# Side-chain swaps in a minibinder against a cyanobacterial DUF3598 protein

The starting design is a three-helix minibinder of 66 residues, modelled against a DUF3598 domain-containing protein from Cyanophyceae.

Target sequence: MNDRDQIQDKQSTDQSEEKLFRQWYRFIKDHGFTWKGILSRYKGNGSLDEVLDSTRRFTPLADASQIEHYVCFLNQDDPSKVQENTWIIEKCGPGISHPIDLSSTTMFSSKSSGILSRPFRKDQVNLTEIYLLEGNRRISVVISYFPDRSKESGNPCVLSRISLFREVKLDVVPFPWSNQRPEVSNRDYPSIKAIDTLVLRSGTFDEIPLPDYPVHWPKDGRLIFDFPDGISINVPETLEPGHDSTLILSWRYSTDRIKRGIANFTDDTRTADLITQECVIV

Starting design: MTRFRRHQRAIRRILRVIKTGPFTREQRQEFEFLIYVLVITGAEDDNMEYYIDFIARTIKRYLREN

The predicted pose of the binder on its target:
């Protein structure tokens, strides 16, 4: 190896460390607050199971190398049912987990969107969480595919749980979310045009503008759930090894604007790419 | 003790064992991911017991192998 090769190796390593720092910085900058809101839990068929008052807090610790992740969920129908847990998230690898070795990975875009995903696991739950921010409001959806216990292989994994968070930063008034029971409904998806599309690549954290990326809302083999507050998901009925999959979160956050977050799985051994779209209703 | 309280105690015990045990970072992250699934998705009571037991058996297997 000559001196030029060694210099290029050092520069490549330095660029990877800068991308990791950027991910950690975005995590703190966009999500490092106390978030209060409503957690709605649904079965895989869309039926509403529980509604909970939610507190989720990410607190950077003294040297900013760690974040305390606190959750508290209070069941609205049974106040004696309180879920309270705390984790420490350490700054290591590309996000929370290394993306290549079957660990979960969290990524954060320059558009304040985020994703938690993992490579496909045939004998475990396959969970994906997508975050979208607009002003002081945050939504996220957690989409969980469980192994099909009626089959020996557990394959394909079937959509089994959906958790929807409708959140706002602590002390923001008025509370911006509907207070009605959040039963799923059925709405026509509007005609929209993407005015900004950004891909955050898994593994490299490269951000790629894709102005010609289409506005997909597929129906074949899909489950579509319409939630309160203009929030919808469009997801496959099953996850299968070796198949490309997209999970779509759509948020009509204003009369004429929709923000979309898409988990794009192209490889069983990798976490998803995150596609973020800003759209106008036509 | 209610099923709900038993499940919360089991989750907290698992998190403590993961933190203090002789696991690799990747193993800890895998177990913490599975606990995150249970906490966030709120699996039905039967599903929660099944996956809590699955996690506990996986932990015991890794401890025997180490």

Helix 2 lays F33, Y36, V37, V39 and I40 against a largely hydrophobic surface built mostly from target strands. The end of this helix and the following loop make backbone hydrogen bonds to target R41, R161 and S163. Helix 1 rests on target K81 to Q83, while helix 3 reaches target V125, F146 and R149.

All structures and changes in binding are computed predictions, not laboratory measurements. Each mutant is compared with the template, the best design up to that point.

## N47Q

Binder N47, in helix 3, hydrogen-bonds to target R149. Lengthening it to glutamine is predicted to be tolerated, leaving the template unchanged. Q47 gives up that bond and lies against target F146, so one contact may compensate for the other.

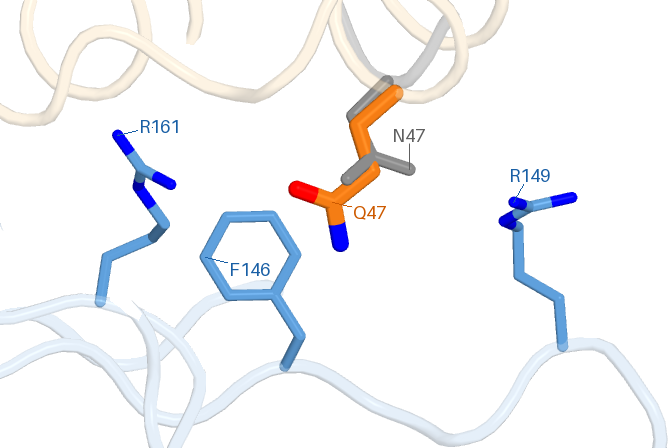
N47Q beside target F146, R149 and R161, with the old side chain in gray, the new one in orange and target residues in blue. Throughout, dashed lines are the polar contacts of just the one model drawn; the text goes by what most predictions agree on, which may be fewer bonds.

## I40W

Binder I40, in helix 2, nestles against target F73, V142 and F165, and its backbone bonds to target R41 and S163. Tryptophan here is predicted to be severely damaging and is not kept. The mutant cannot be placed reliably on the target, probably because the indole is too large for the space isoleucine fills.

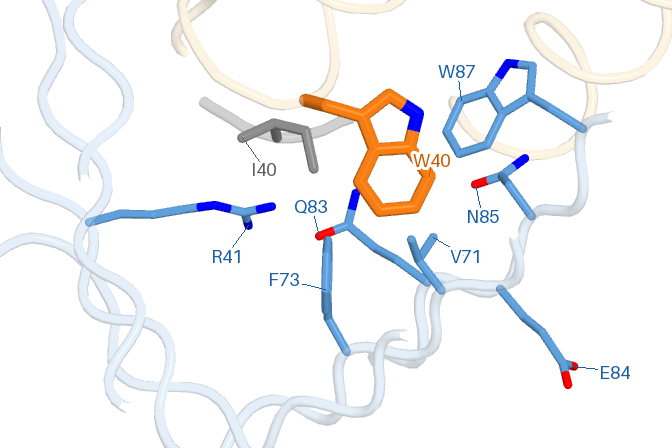
I40W laid onto the template's pose, near target R41, F73, N85 and W87.

## A43S

Binder A43, in the loop after helix 2, only grazes target F146 and R161. A swap to serine is predicted to be tolerated, and the template stands. The hydroxyl bonds to target D49 and R161, but binder T41 loses its backbone bond to that arginine, which may cancel any benefit.

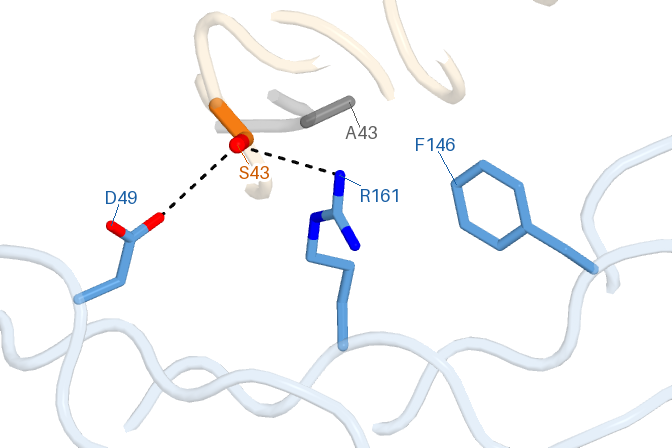
A43S with target D49, F146 and R161.

## L34F

Binder L34, in helix 2, makes slight contact with target Q124. Phenylalanine is predicted to be highly damaging, so leucine stays. The ring meets target V125 and P147, but binder Y36 loses its packing against target L127 and its hydrogen bond to target E129. The added bulk plausibly shifts helix 2 out of position.

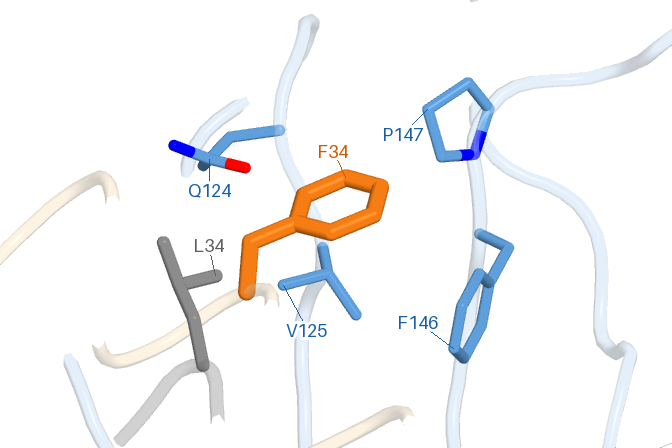
L34F with target Q124, V125, F146 and P147.

## R25Y

Binder R25, early in helix 2, leans on target C92. Tyrosine is predicted to be tolerated, without displacing the template. It covers target C92, G93 and P94 and bonds to the C92 backbone, suggesting that extra contact with this loop is worth little.

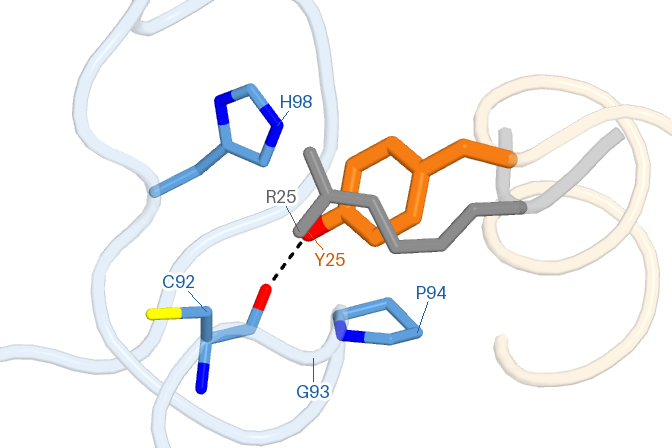
R25Y with target C92, G93, P94 and H98.

## F54K

Binder F54, in helix 3, has no consistent partner on the target. The swap to lysine is predicted to be neutral and is not carried forward. K54 reaches the backbone of target D123, but a hydrogen bond that competes with water may add little.

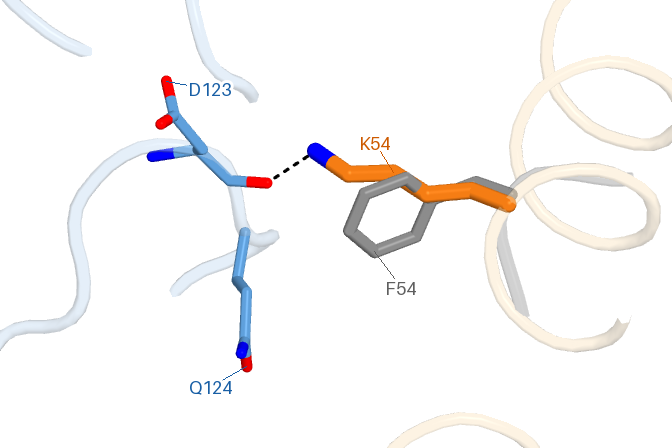
F54K with target D123 and Q124.

## A43Q

Glutamine replaces binder A43, the loop residue that brushes target F146 and R161. This mutant is predicted to be tolerated, and the template holds. Q43 settles against target F146, yet, as with serine, more side-chain contact here brings no evident gain.

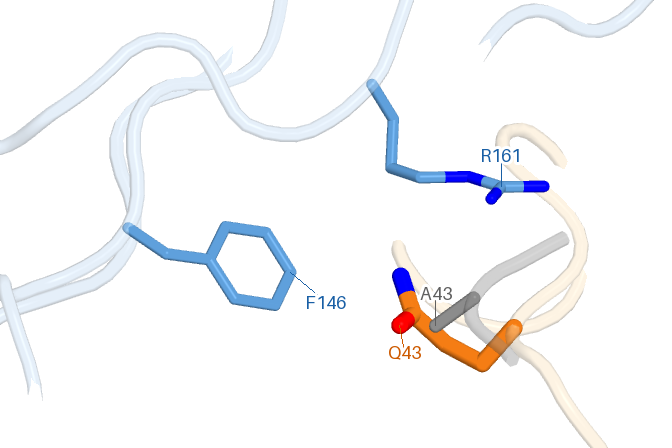
A43Q with target F146 and R161.

## A43P

Proline replaces the same binder alanine, with its light contacts to target F146 and R161. The swap is predicted to be advantageous, and this mutant becomes the template. P43 only skims target R41 and Q83, while binder N47 gains packing against target F146. Since serine and glutamine add contacts without benefit, proline probably acts by restricting the loop backbone to a suitable shape.

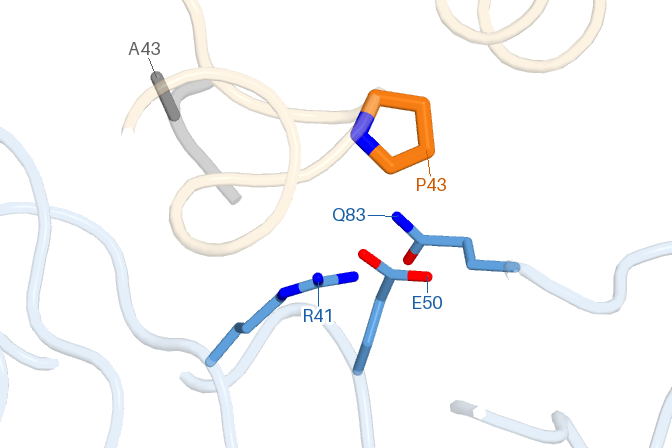
A43P near target R41, E50 and Q83, with the old binder laid onto the new pose.

## G42E

In this template, binder loop residue G42 lightly touches target R41 and R161. Glutamate is predicted to be strongly damaging, and glycine is retained. E42 forms a salt bridge with target R41 and a backbone bond to target R161, but also approaches target E50. Repulsion between the acids, or the loss of glycine's backbone freedom, may outweigh those bonds.

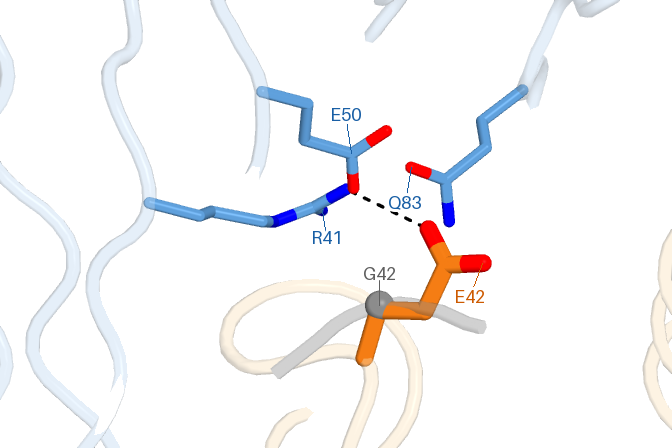
G42E with target R41, E50 and Q83.

## Q8T

Binder Q8, in helix 1, just reaches target V82 and Q83. Threonine is predicted to be damaging and is set aside. T8 makes no lasting target contact, and binder E30 loses a salt bridge with target R118. A short, β-branched side chain may both fall short of the target and suit the helix less well.

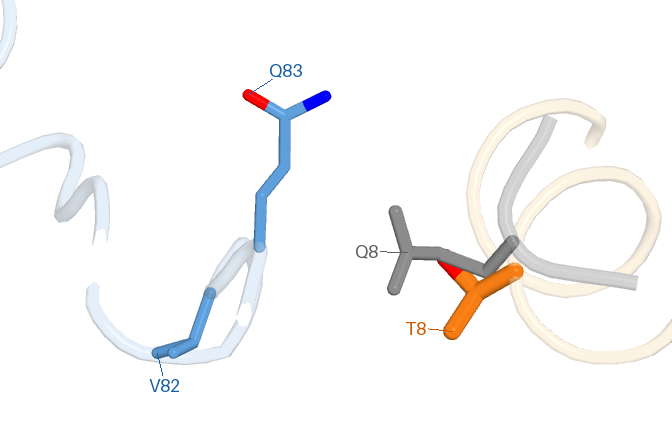
Q8T with target V82 and Q83.

## F33E

Binder F33, in helix 2, rests against target R118. Exchanging the ring for glutamate is predicted to be tolerated, with no change of template. E33 hydrogen-bonds to target S104 and forms salt bridges with target R118 and R121, while binder E30 loses its own bridge to R118. This basic patch appears to accept charge pairing in place of aromatic packing.

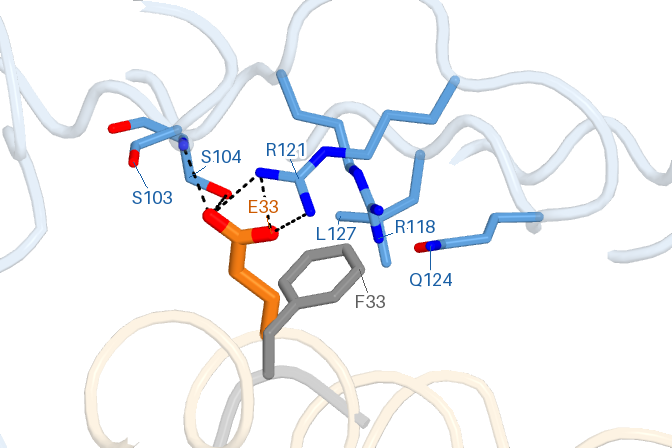
F33E with target S104, R118 and R121.

## P43H

Histidine replaces binder P43, which has only glancing contact with target R41 and Q83. The mutant is predicted to be damaging, so proline remains. H43 presses against target F146 and R161, while binder N47 and Y51 lose their packing with target F146 and V125, respectively. This fits the idea that loop shape matters more here than side-chain contact.

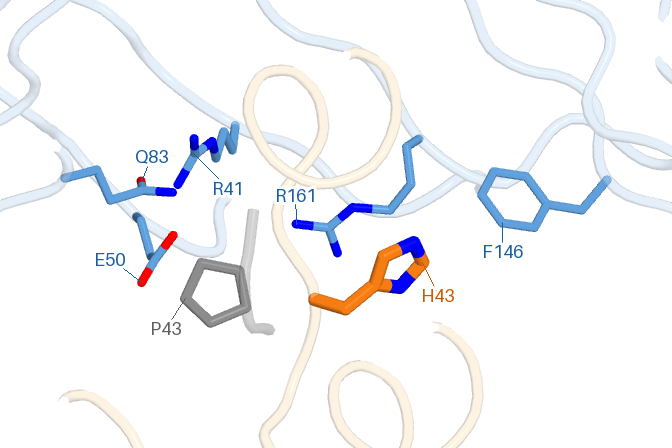
P43H with target R41, E50, Q83, F146 and R161.

## E30Q

Binder E30, in helix 2, forms a salt bridge with target R118. Its neutral counterpart, glutamine, is predicted to be advantageous and joins A43P in the template. Q30 has only marginal contact with target D101, while binder Q8 gains a hydrogen bond to target Q83. Removing a negative charge near D101 may help, but the local contacts do not clearly explain the gain.

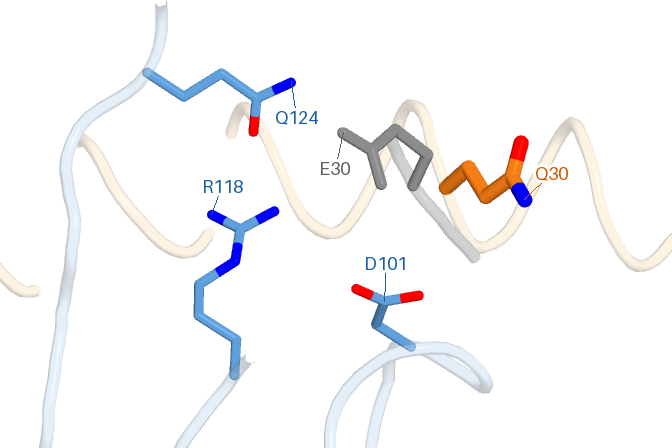
E30Q with target D101, R118 and Q124.

## E44D

Binder loop residue E44 forms a salt bridge with target K43 but also lies close to target D49. Shortening it to aspartate is predicted to be tolerated, and the template keeps glutamate. D44 leaves both residues and merely grazes target R161, so an attraction and a repulsion may be lost together.

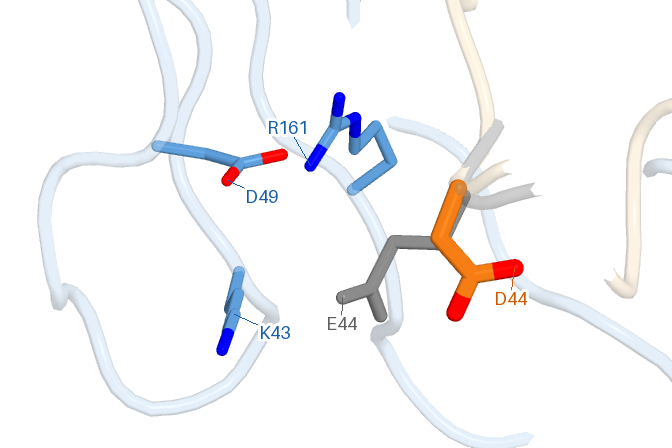
E44D with target K43, D49 and R161.

## F33Y

In the current template, binder F33 sits among target I100, S104, L116 and R118. Adding a hydroxyl to make tyrosine is predicted to be damaging, and the swap is dropped. Y33 keeps its contacts with target I100 and R118 but loses the other two. Glutamate is tolerated in the preceding template, so the likely problem is the fit of a longer rigid side chain rather than polarity itself.

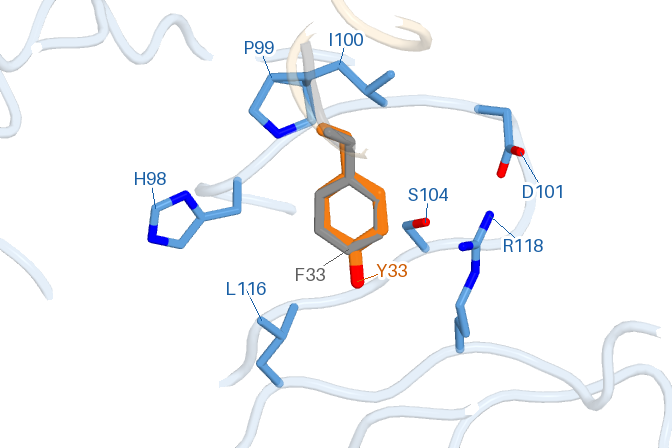
F33Y with target I100, S104, L116 and R118.

## Y50F

Binder Y50, in helix 3, lies against target R149. Removing its hydroxyl is predicted to be neutral, and the template is unaltered. F50 makes the same contact, which suggests that the ring is the part that matters.

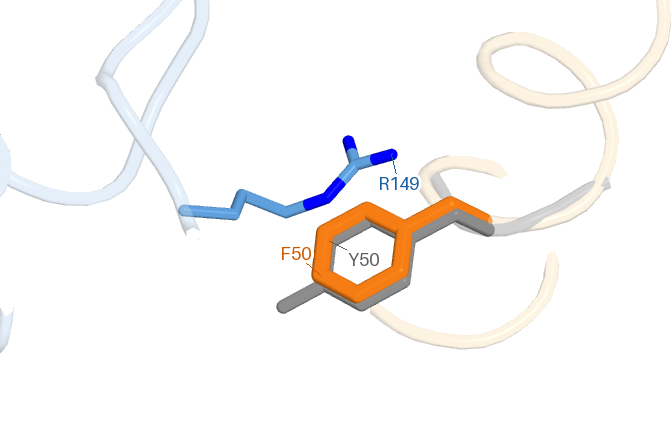
Y50F with target R149.

## R5T

Binder R5, in helix 1, makes faint contact with target S80. Threonine is predicted to be severely damaging, so arginine stays. T5 has no stable target contact, and binder Q8 and V39 both lose their hold on target Q83. The β-branched residue may disturb helix 1, although the slight contact of R5 itself does not explain so large an effect.

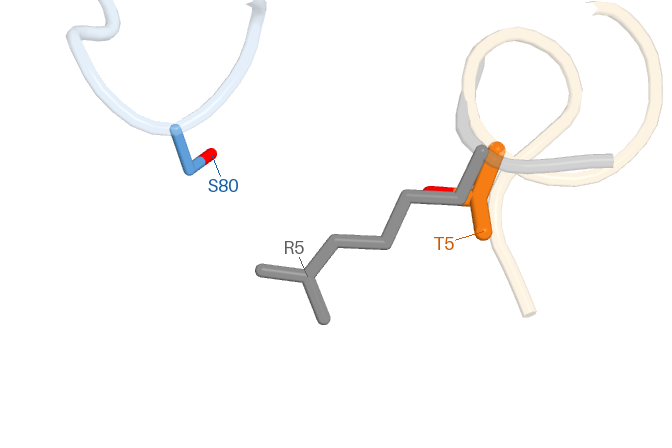
R5T with target S80.

## A43P/E30Q

The best design overall carries A43P/E30Q. Together these swaps are predicted to be strongly advantageous relative to the start, and the interface is modelled with confidence.

Final design: MTRFRRHQRAIRRILRVIKTGPFTREQRQQFEFLIYVLVITGPEDDNMEYYIDFIARTIKRYLREN

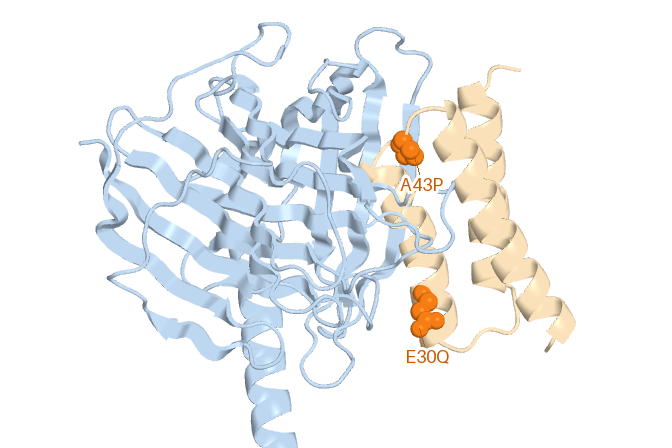
The whole complex, with the target in pale blue, the binder in pale orange and the A43P/E30Q side chains as orange spheres.

The predictions favor a binder with a hydrophobic face on helix 2: Y36 and V39 against target W87, V37 against target V125 and L127, and I40 against target F73 and V142. Binder I40, T41 and G42 add backbone bonds to target S163 and R161. Larger aromatics at binder positions 34 and 40 are best avoided.

In the binder's loop, shape seems to count for more than added contacts. Glycine is favored over glutamate at 42 and proline over every alternative tried at 43, while either acid serves at 44. Near target R118, the predictions prefer neutral glutamine at binder position 30, and accept phenylalanine or glutamate at 33 but disfavor tyrosine.

On the flanks, binder F4 and Q8 meet target K81 to Q83, and the long polar side chains at binder positions 5 and 8 are favored over threonine. Helix 3 presents N47, Y50 and Y51 to target V125, F146 and R149, with either amide accepted at 47 and either tyrosine or phenylalanine at 50. The extra contacts made from binder positions 25 and 54 bring no predicted gain in binding.